A nanobody against a ComEA family DNA-binding protein

Our starting design is a 113-residue nanobody, set against a largely helical patch of a ComEA family DNA-binding protein from Corynebacterium accolens. Every structure and outcome here is a model's prediction, plausible but untested by experiment.

Target sequence: PDPALADAPTAAPAGGDKISLNSATAAELMELNGVGEVTAEAIVSFREERGGFKDVEELLEVSGIGPAKFAKLKDDVQL

Starting design: DVQLQASGGGSVQAGGSLRLSCVASQNIAIFLLLGWYRQVPGSQRERVALIIGDLLDYAGSVEGRFTISRDNAKNSIYLQMNNLKPEDSAVYYCRAIRKGSYWGQGTQVTVSS

The two are predicted to dock like this:
Amino acid sequence: PDPALADAPTAAPAGGDKISLNSATAAELMELNGVGEVTAEAIVSFREERGGFKDVEELLEVSGIGPAKFAKLKDDVQL
Amino acid sequence: DVQLQASGGGSVQAGGSLRLSCVASQNIAIFLLLGWYRQVPGSQRERVALIIGDLLDYAGSVEGRFTISRDNAKNSIYLQMNNLKPEDSAVYYCRAIRKGSYWGQGTQVTVSS
């Protein structure tokens, strides 16, 4: 494993596992539960059109993300 | 086209209670999210309490003290704030999300020691 994570005792990213809505790639967004290619692309398109997410709740405005999906995602994302 | 009017703020002593109300201009049953946020000058608005579909979500700092509720017949949401602390002082905003995000005007809450 790359020692760039050396300040932590773990071999893989262990802390701060939240995915950044404003910088994550579509591939990284697809790691989120319930987010496939179409939804990931919609997230990226939304942030590009708006100049970034202002808060996590704006995910509800993205096509393919309703209340149930948002409730599952909200704790796994950050700006 | 959706308008939200927040009210119920004021000044209280620490340990006191306030109830905020927010009235919508149309049927609140249609919204994906209804909620209350607060903002201290110089900071970003922060989540306080949300109704997300059928789920309730509270910021950890207010859990057990604040209760969000709604009354669909009155197109209103409420925030019951108990055991208030000075750090709860802020401008409180209601919010509704459906095909856009709608915000009420703020209502000031001031909690004195």
């Amino acid at each position: 494993p790359d020692p760039a994570l050396a300040d932590a005792p773990t071999a893989a990213p262990a802390g701060g596992d939240k995915i950044s809505l404003n910088s994550a790639t579509a591939a990284e967004l697809m790691e989120l539960n319930g987010v496939g290619e179409v939804t990931a692309e919609a997230i990226v398109s939304f942030r590009e059109e708006r100049g970034g997410f202002k808060d996590v709740e704006e995910l509800l405005e993205v096509s393919g993300i309703g209340p149930a999906k948002f409730a599952k995602l909200k704790d796994d994302v950050q700006l | 086209d959706v308008q939200l009017q927040a009210s119920g703020g004021g000044s209280v002593q620490a340990g006191g209670s306030l109830r905020l109300s927010c009235v919508a201009s149309q049927n609140i049953a249609i919204f994906l999210l209804l909620g209350w946020y607060r903002q201290v000058p110089g900071s970003q608005r922060e989540r306080v309490a949300l109704i997300i579909g059928d789920l309730l979500d509270y910021a950890g700092s207010v859990e057990g003290r604040f209760t969000i509720s709604r009354d669909n017949a009155k197109n209103s949401i409420y925030l019951q704030m108990n055991n208030l602390k000075p750090e709860d002082s802020a401008v409180y905003y209601c919010r509704a999300i459906r095909k856009g995000s709608y915000w009420g005007q703020g209502t000031q809450v001031t909690v004195s020691s």

Residues are numbered sequentially along each chain, not by an antibody scheme. The binder's L33, Y37, L50 and I97 gather around the target's E57, and binder R95 forms salt bridges with target D55 and E57. Binder L32, L33 and I97 cover target L60, with L32 also reaching P67. In CDR2, I52 lies against the target's P67, F70 and K74, while binder D57 pairs with that lysine. Each round alters the working design, meaning the best so far, and is judged against it.

Q: Does S101G make this binder stickier to the target in the model?

A: No, about equally sticky. Serine and glycine at this CDR3 position both just graze target E61, so there is little contact to lose. A new salt bridge from binder R47 to target E57 brings no evident benefit. We keep serine.

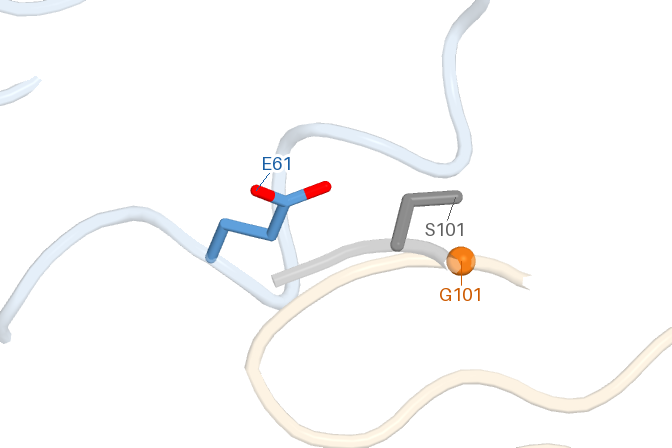
S101G beside target E61, with the old side chain gray, the new one orange and target residues blue. In every panel, a dashed line is a polar contact in that particular model; a bond that most other predictions lack is treated as absent in the text.

Q: Is predicted binding better after D57E/R95K, or not?

A: Not better; unchanged. Both substitutions conserve charge. The binder's new E57 still pairs with target K74 and also reaches A71, while K95 keeps the bridges to target D55 and E57. Binder R47 gains salt bridges and I52 loses touch with K74. Charge seems to matter more here than exact shape, and the working design stands.

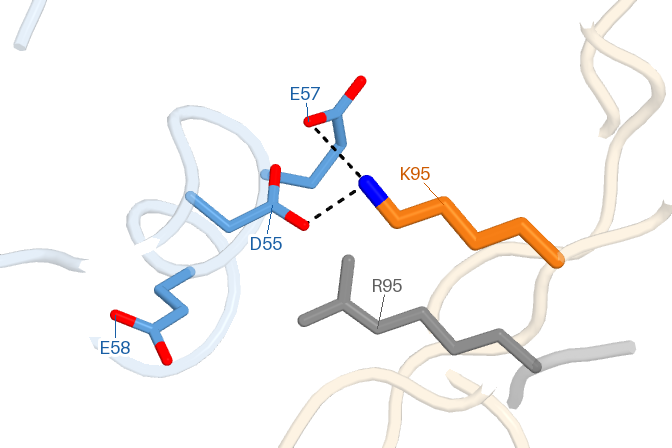
R95K with target D55, E57 and E58.

Q: Is the D57N variant a predicted improvement over the working design?

A: No, it's on par. Neutral asparagine gives up the salt bridge to target K74 and only brushes it. That bridge apparently contributes little, perhaps because water competes well for both charges. Aspartate stays.

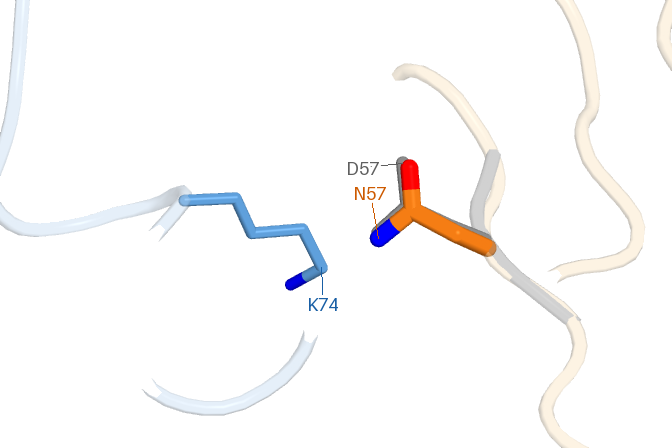
D57N near target K74.

Q: Is binding expected to be lost with G53F/I97G?

A: Yes, it declines sharply, and the model cannot place the binder reliably. G53 in CDR2 sat just at the edge of target P67, and I97 in CDR3 lay against target E57 and L60. Phenylalanine may crowd the first site while glycine leaves a hollow at the second, but we cannot apportion the damage. Both are discarded.

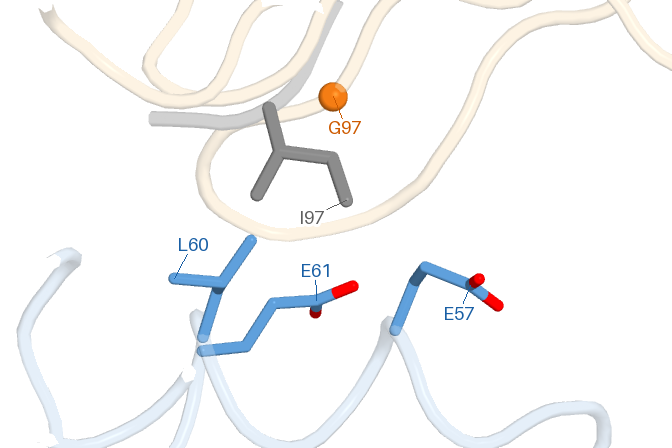
I97G with target E57, L60 and E61.

Q: Does R95T/G100S make the modelled binder stickier?

A: No, far less sticky, with no trustworthy binding position. Threonine is too short and lacks the charge to replace the bridges from R95 to target D55 and E57. G100 merely skimmed target E61, so the arginine is the likelier loss, although the pair cannot prove it. We keep neither.

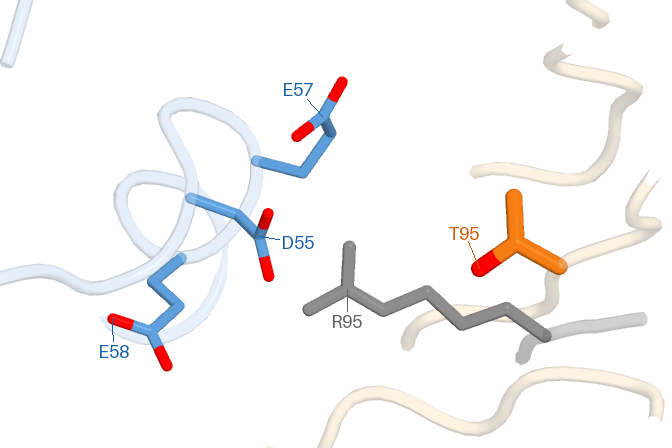
R95T with target D55, E57 and E58.

Q: Is computed binding better after G100A, or not?

A: Better, yes. Alanine touches target E61 as lightly as glycine did, but its neighbor, binder S101, now hydrogen-bonds to E61, including through the backbone. Binder D57 loosens against target K74. Alanine allows fewer backbone conformations than glycine, so it may steady CDR3 in a useful shape. G100A enters the working design.

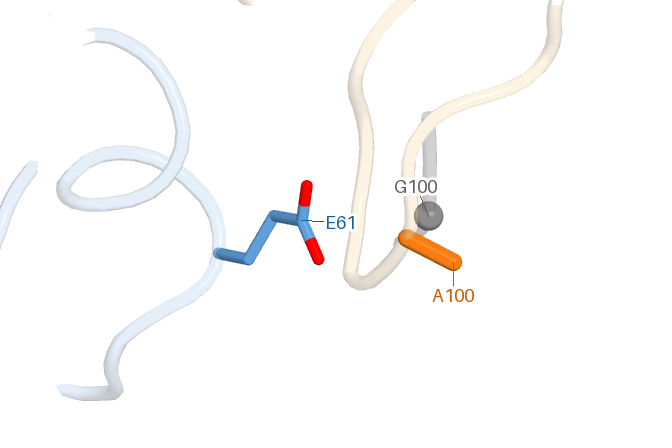
G100A beside target E61.

Q: Does the model make the I97N variant an improvement over the working design?

A: No, it's a step backward. Isoleucine rested against target E57 and L60, whereas polar asparagine leaves both and just skims E61. Binder S101 loses its hydrogen bonds and L32 leaves target P67, and new contacts around target K74 and D75 do not compensate. Position 97 seems to need a hydrophobic side chain, so isoleucine remains.

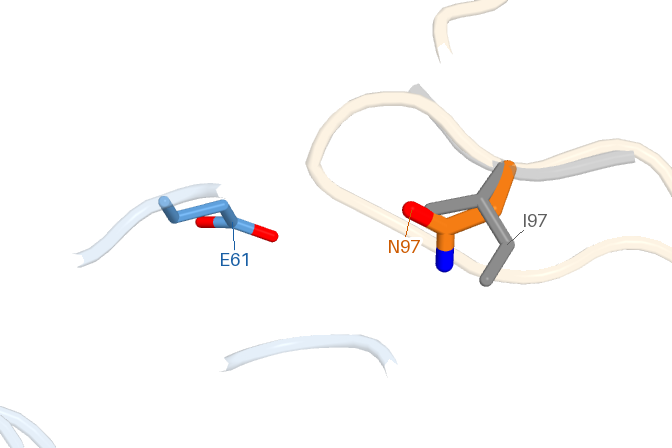
I97N near target E61, with the old binder laid onto the new pose.

Q: Is predicted binding lost with L32K/L55E?

A: No, it's gained. In CDR1, K32 preserves leucine's contacts with target L60 and P67 and adds hydrogen bonds to the backbone of L60 and I65. Lysine suits such a spot, with an oily stem and a tip that donates to carbonyl oxygens. Binder position 55, in CDR2, only grazes target A71 either way, and S101 loses its backbone hydrogen bond. The contacts point to K32, though it is not tested alone. Both substitutions go forward.

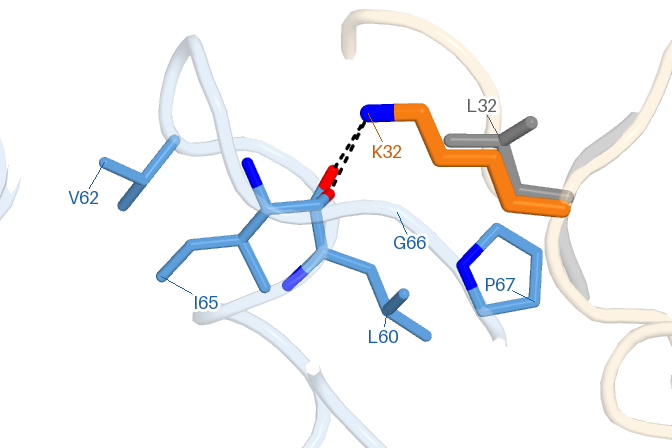
L32K with target L60, V62, I65, G66 and P67.

Q: Does L50K/K99R make this binder stickier, by prediction?

A: No, much less sticky. Binder K50 keeps leucine's contact with target E57 and adds a salt bridge, but binder Y37 and R95 lose their bonds to that glutamate, and binder D57 loses its bridge to K74. In CDR3, R99 stays peripheral, brushing target R50 as well as E61. The new lysine plausibly competes with existing partners, so an added bridge need not be a gain. The pair is dropped.

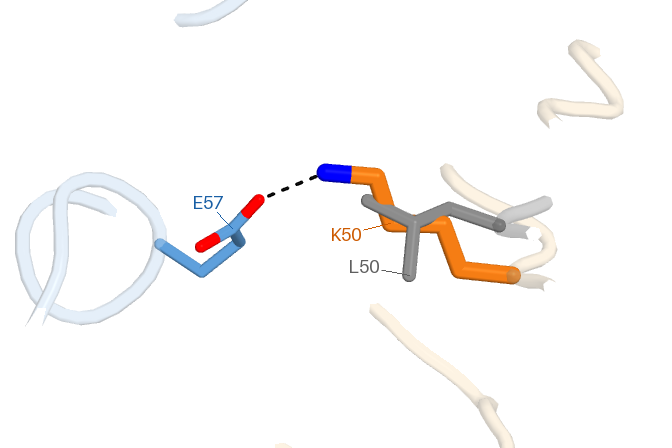
L50K with target E57.

Q: Is modelled binding better after G53E, or not?

A: Not better; it's worse. Glutamate presses against target P67, which glycine hardly met, and a bridge that binder R95 had formed to target E61 disappears. Proline offers the charge no partner, and the extra bulk may nudge the binder out of place. We retain glycine.

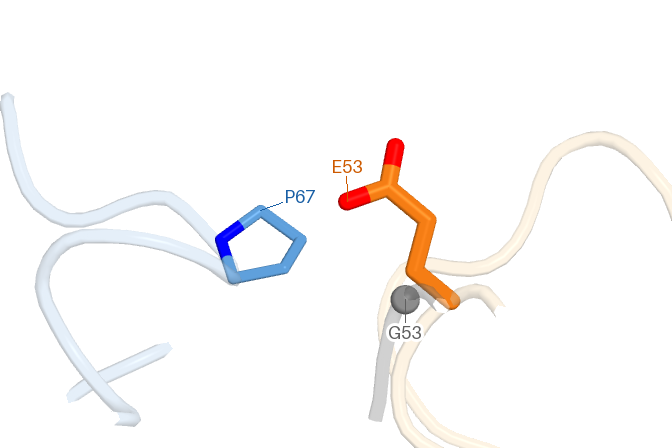
G53E with target P67.

Q: Is the K99R/A100R variant a computed improvement over the working design?

A: No, it's on par. Like the residues they replace, both arginines only skim target E61, with R100 also near target R50. Binder S101 regains its backbone hydrogen bond. These positions seem too peripheral for added charge to pay, and tolerance of K99R here casts more suspicion on L50K earlier. The working design is unchanged.

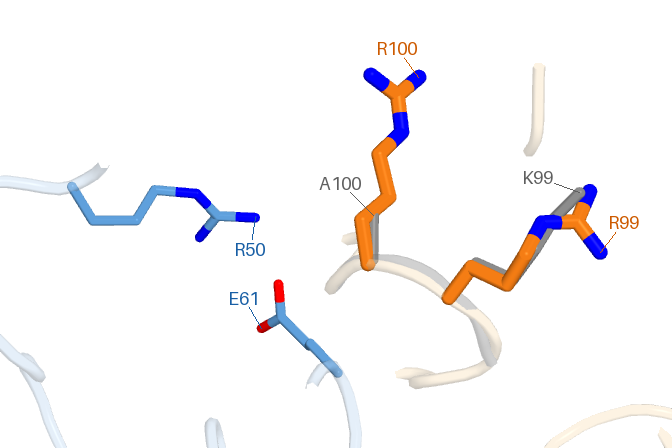
K99R/A100R with target R50 and E61.

Q: Does the model show binding lost with I28V?

A: No, it's preserved. Neither side chain at this CDR1 position keeps any lasting contact with the target, so trimming a carbon plausibly matters little. Binder I52 picks up contact with target K74, to no evident effect. Isoleucine stays.

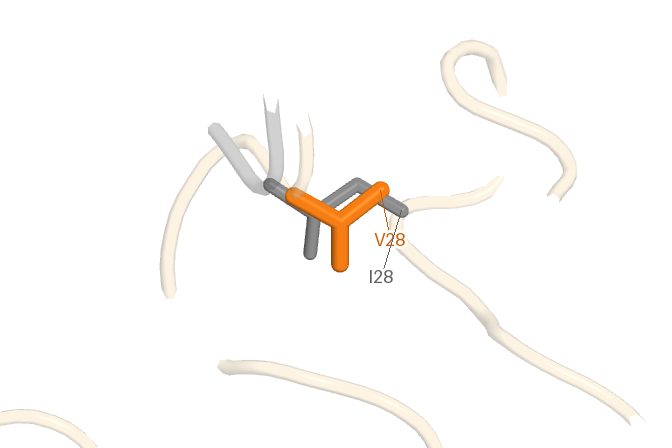
I28V, with no target residue close enough to be drawn.

Q: Is E55L/R98L expected to make the binder stickier?

A: Yes, stickier. The restored binder L55 brushes target K74 as well as A71, and binder I52 settles against K74. In CDR3, L98 touches target L60 as faintly as arginine did. A less charged rim may suit these nonpolar neighbors, but such small contact changes do not really explain the gain. Both substitutions are carried forward.

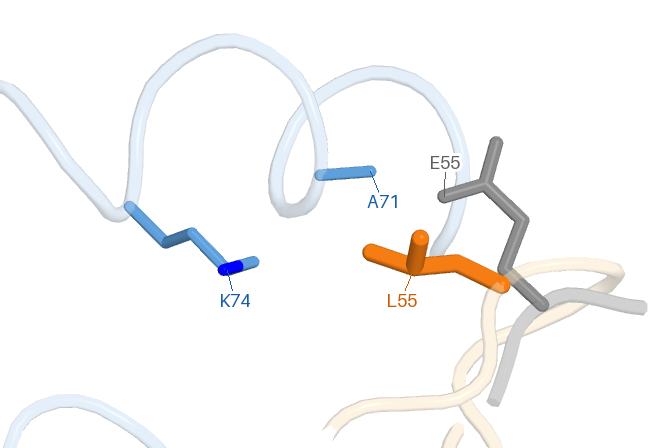
E55L with target A71 and K74.

Q: Is predicted binding better after G53K/L98R, or not?

A: Not at all; it's far worse. K53 pushes against target P67, R98 loses leucine's light touch on L60, and the binder shifts. Binder K32 loses P67 and its hydrogen bonds to the target backbone, while R47 finds new salt bridges. Earlier designs accommodated R98, so suspicion falls on position 53, where every larger residue tried has accompanied a decline. Neither is kept.

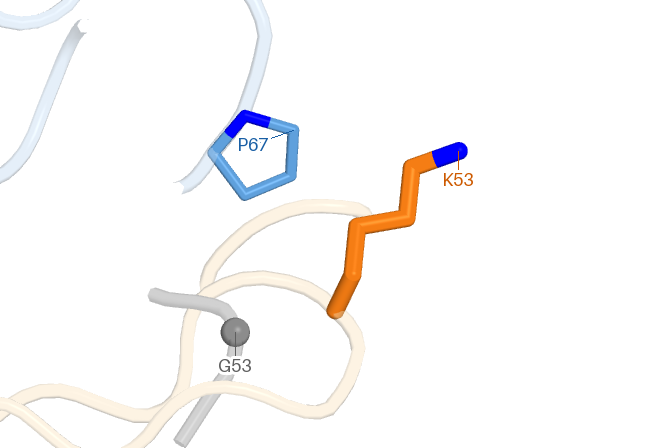
G53K with target P67.

Q: Is the S101V variant an improvement over the working design, as modelled?

A: No, it's a long step backward, and no dependable binding arrangement emerges. Serine hydrogen-bonds to target E61, which valine's side chain cannot do. Glycine was tolerated before that bond appeared, so the trouble may include placing nonpolar bulk beside a charged group. Serine stays.

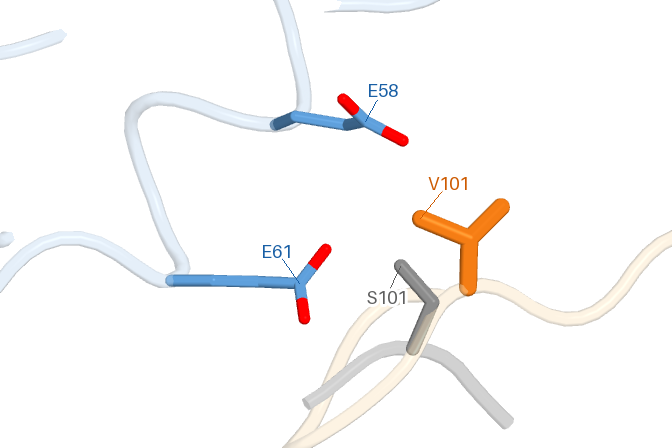
S101V with target E58 and E61.

Q: Is computed binding lost with S101F?

A: Yes, it declines steeply. The ring lies against target E57 and E58 in place of serine's bond to E61, and the binder moves. Its K32 loses contact with target L60 and P67 and the hydrogen bond to I65, while R47 again picks up salt bridges. The ring appears to find room only at the expense of better contacts, and it is rejected.

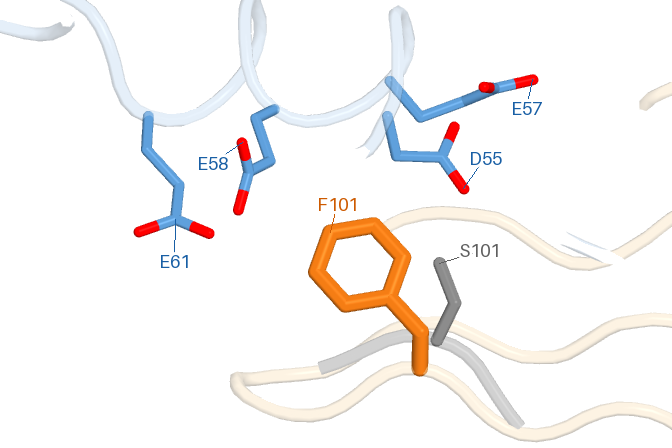
S101F with target D55, E57, E58 and E61, the old binder laid onto the new pose.

Q: Does D57E/S101T make the binder stickier in the prediction?

A: No, about equally sticky. T101 preserves the hydrogen bond to target E61. Threonine is nearly valine's shape, which suggests that the hydroxyl makes this much bulk acceptable. Binder E57 keeps the bridge to target K74 and lies closer against it, but also approaches the like-charged D75. Binder R47 gains a bridge to target E57. We adopt neither substitution.

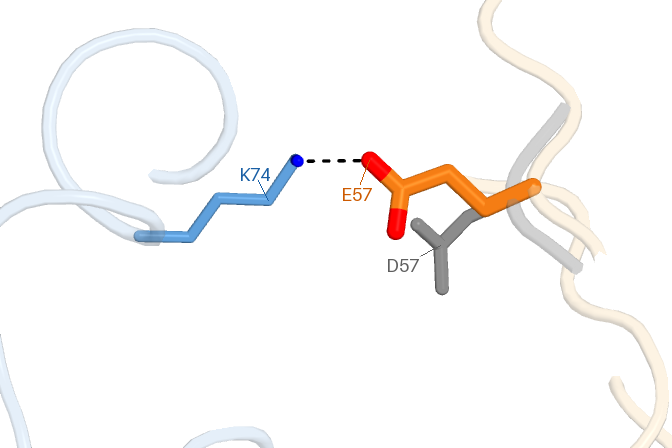
D57E with target K74.

Q: Is binding expected to be better after R95K/S101H, or not?

A: It's much worse, and the model finds no convincing placement. Binder R95 had bridged target D55, E57 and E61, with S101 also bonding to E61. Lysine at 95 was tolerated in an earlier design, so histidine's bulk is the likelier problem, though both changes could disturb this shared network. Both are discarded.

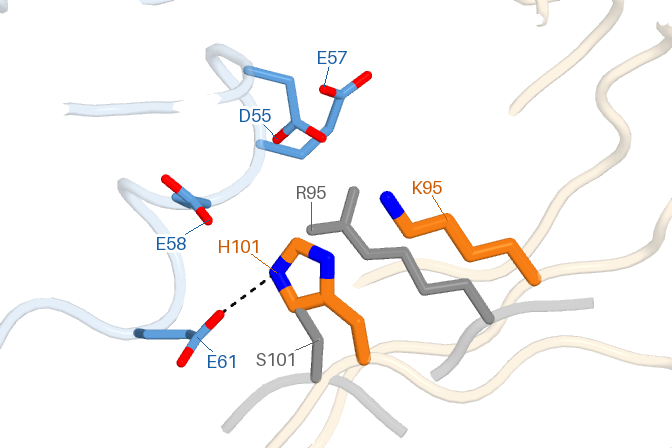
R95K/S101H with target D55, E57, E58 and E61.

The best design overall is therefore the one reached with E55L/R98L. It differs from the start by L32K/R98L/G100A, is predicted to bind far better, and has a confidently modelled interface.

Final design: DVQLQASGGGSVQAGGSLRLSCVASQNIAIFKLLGWYRQVPGSQRERVALIIGDLLDYAGSVEGRFTISRDNAKNSIYLQMNNLKPEDSAVYYCRAILKASYWGQGTQVTVSS

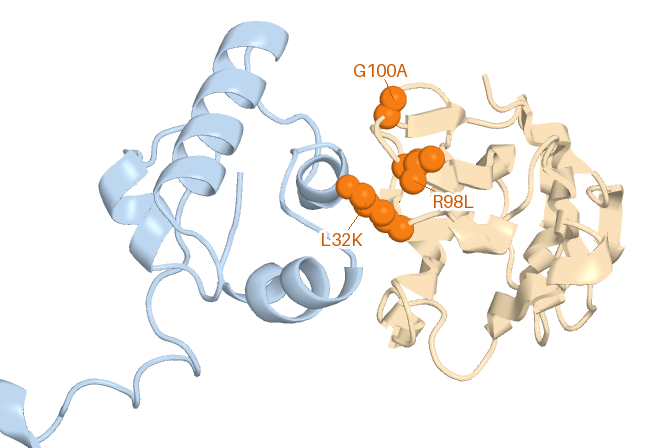
The final complex, with the target pale blue, the binder pale orange and side chains that differ from the start as orange spheres.

So what does this target want? At its acidic patch of D55, E57 and E61, the predictions favor a long, positive side chain at binder position 95, supported by hydrogen bonds from Y37 and a small hydroxyl-bearing residue at 101. Alanine is preferred to glycine at 100. Around target E57 and L60 they favor hydrophobic cover from binder L33, L50 and especially I97, with I52 meeting target P67, F70 and K74. Lysine at 32 appears to suit the exposed backbone of target L60 and I65. Leucines at binder 55 and 98 are favored as a pair, while the salt bridge from binder D57 looks optional.

The predictions argue against enlarging binder G53, putting a polar residue at 97, or placing nonpolar or bulky side chains at 101. They also caution against removing the charge at 95 or crowding target E57 with a lysine at binder 50, though both changes come only in pairs. Extra salt bridges seem worth little when they cost the contacts that hold the binder in place.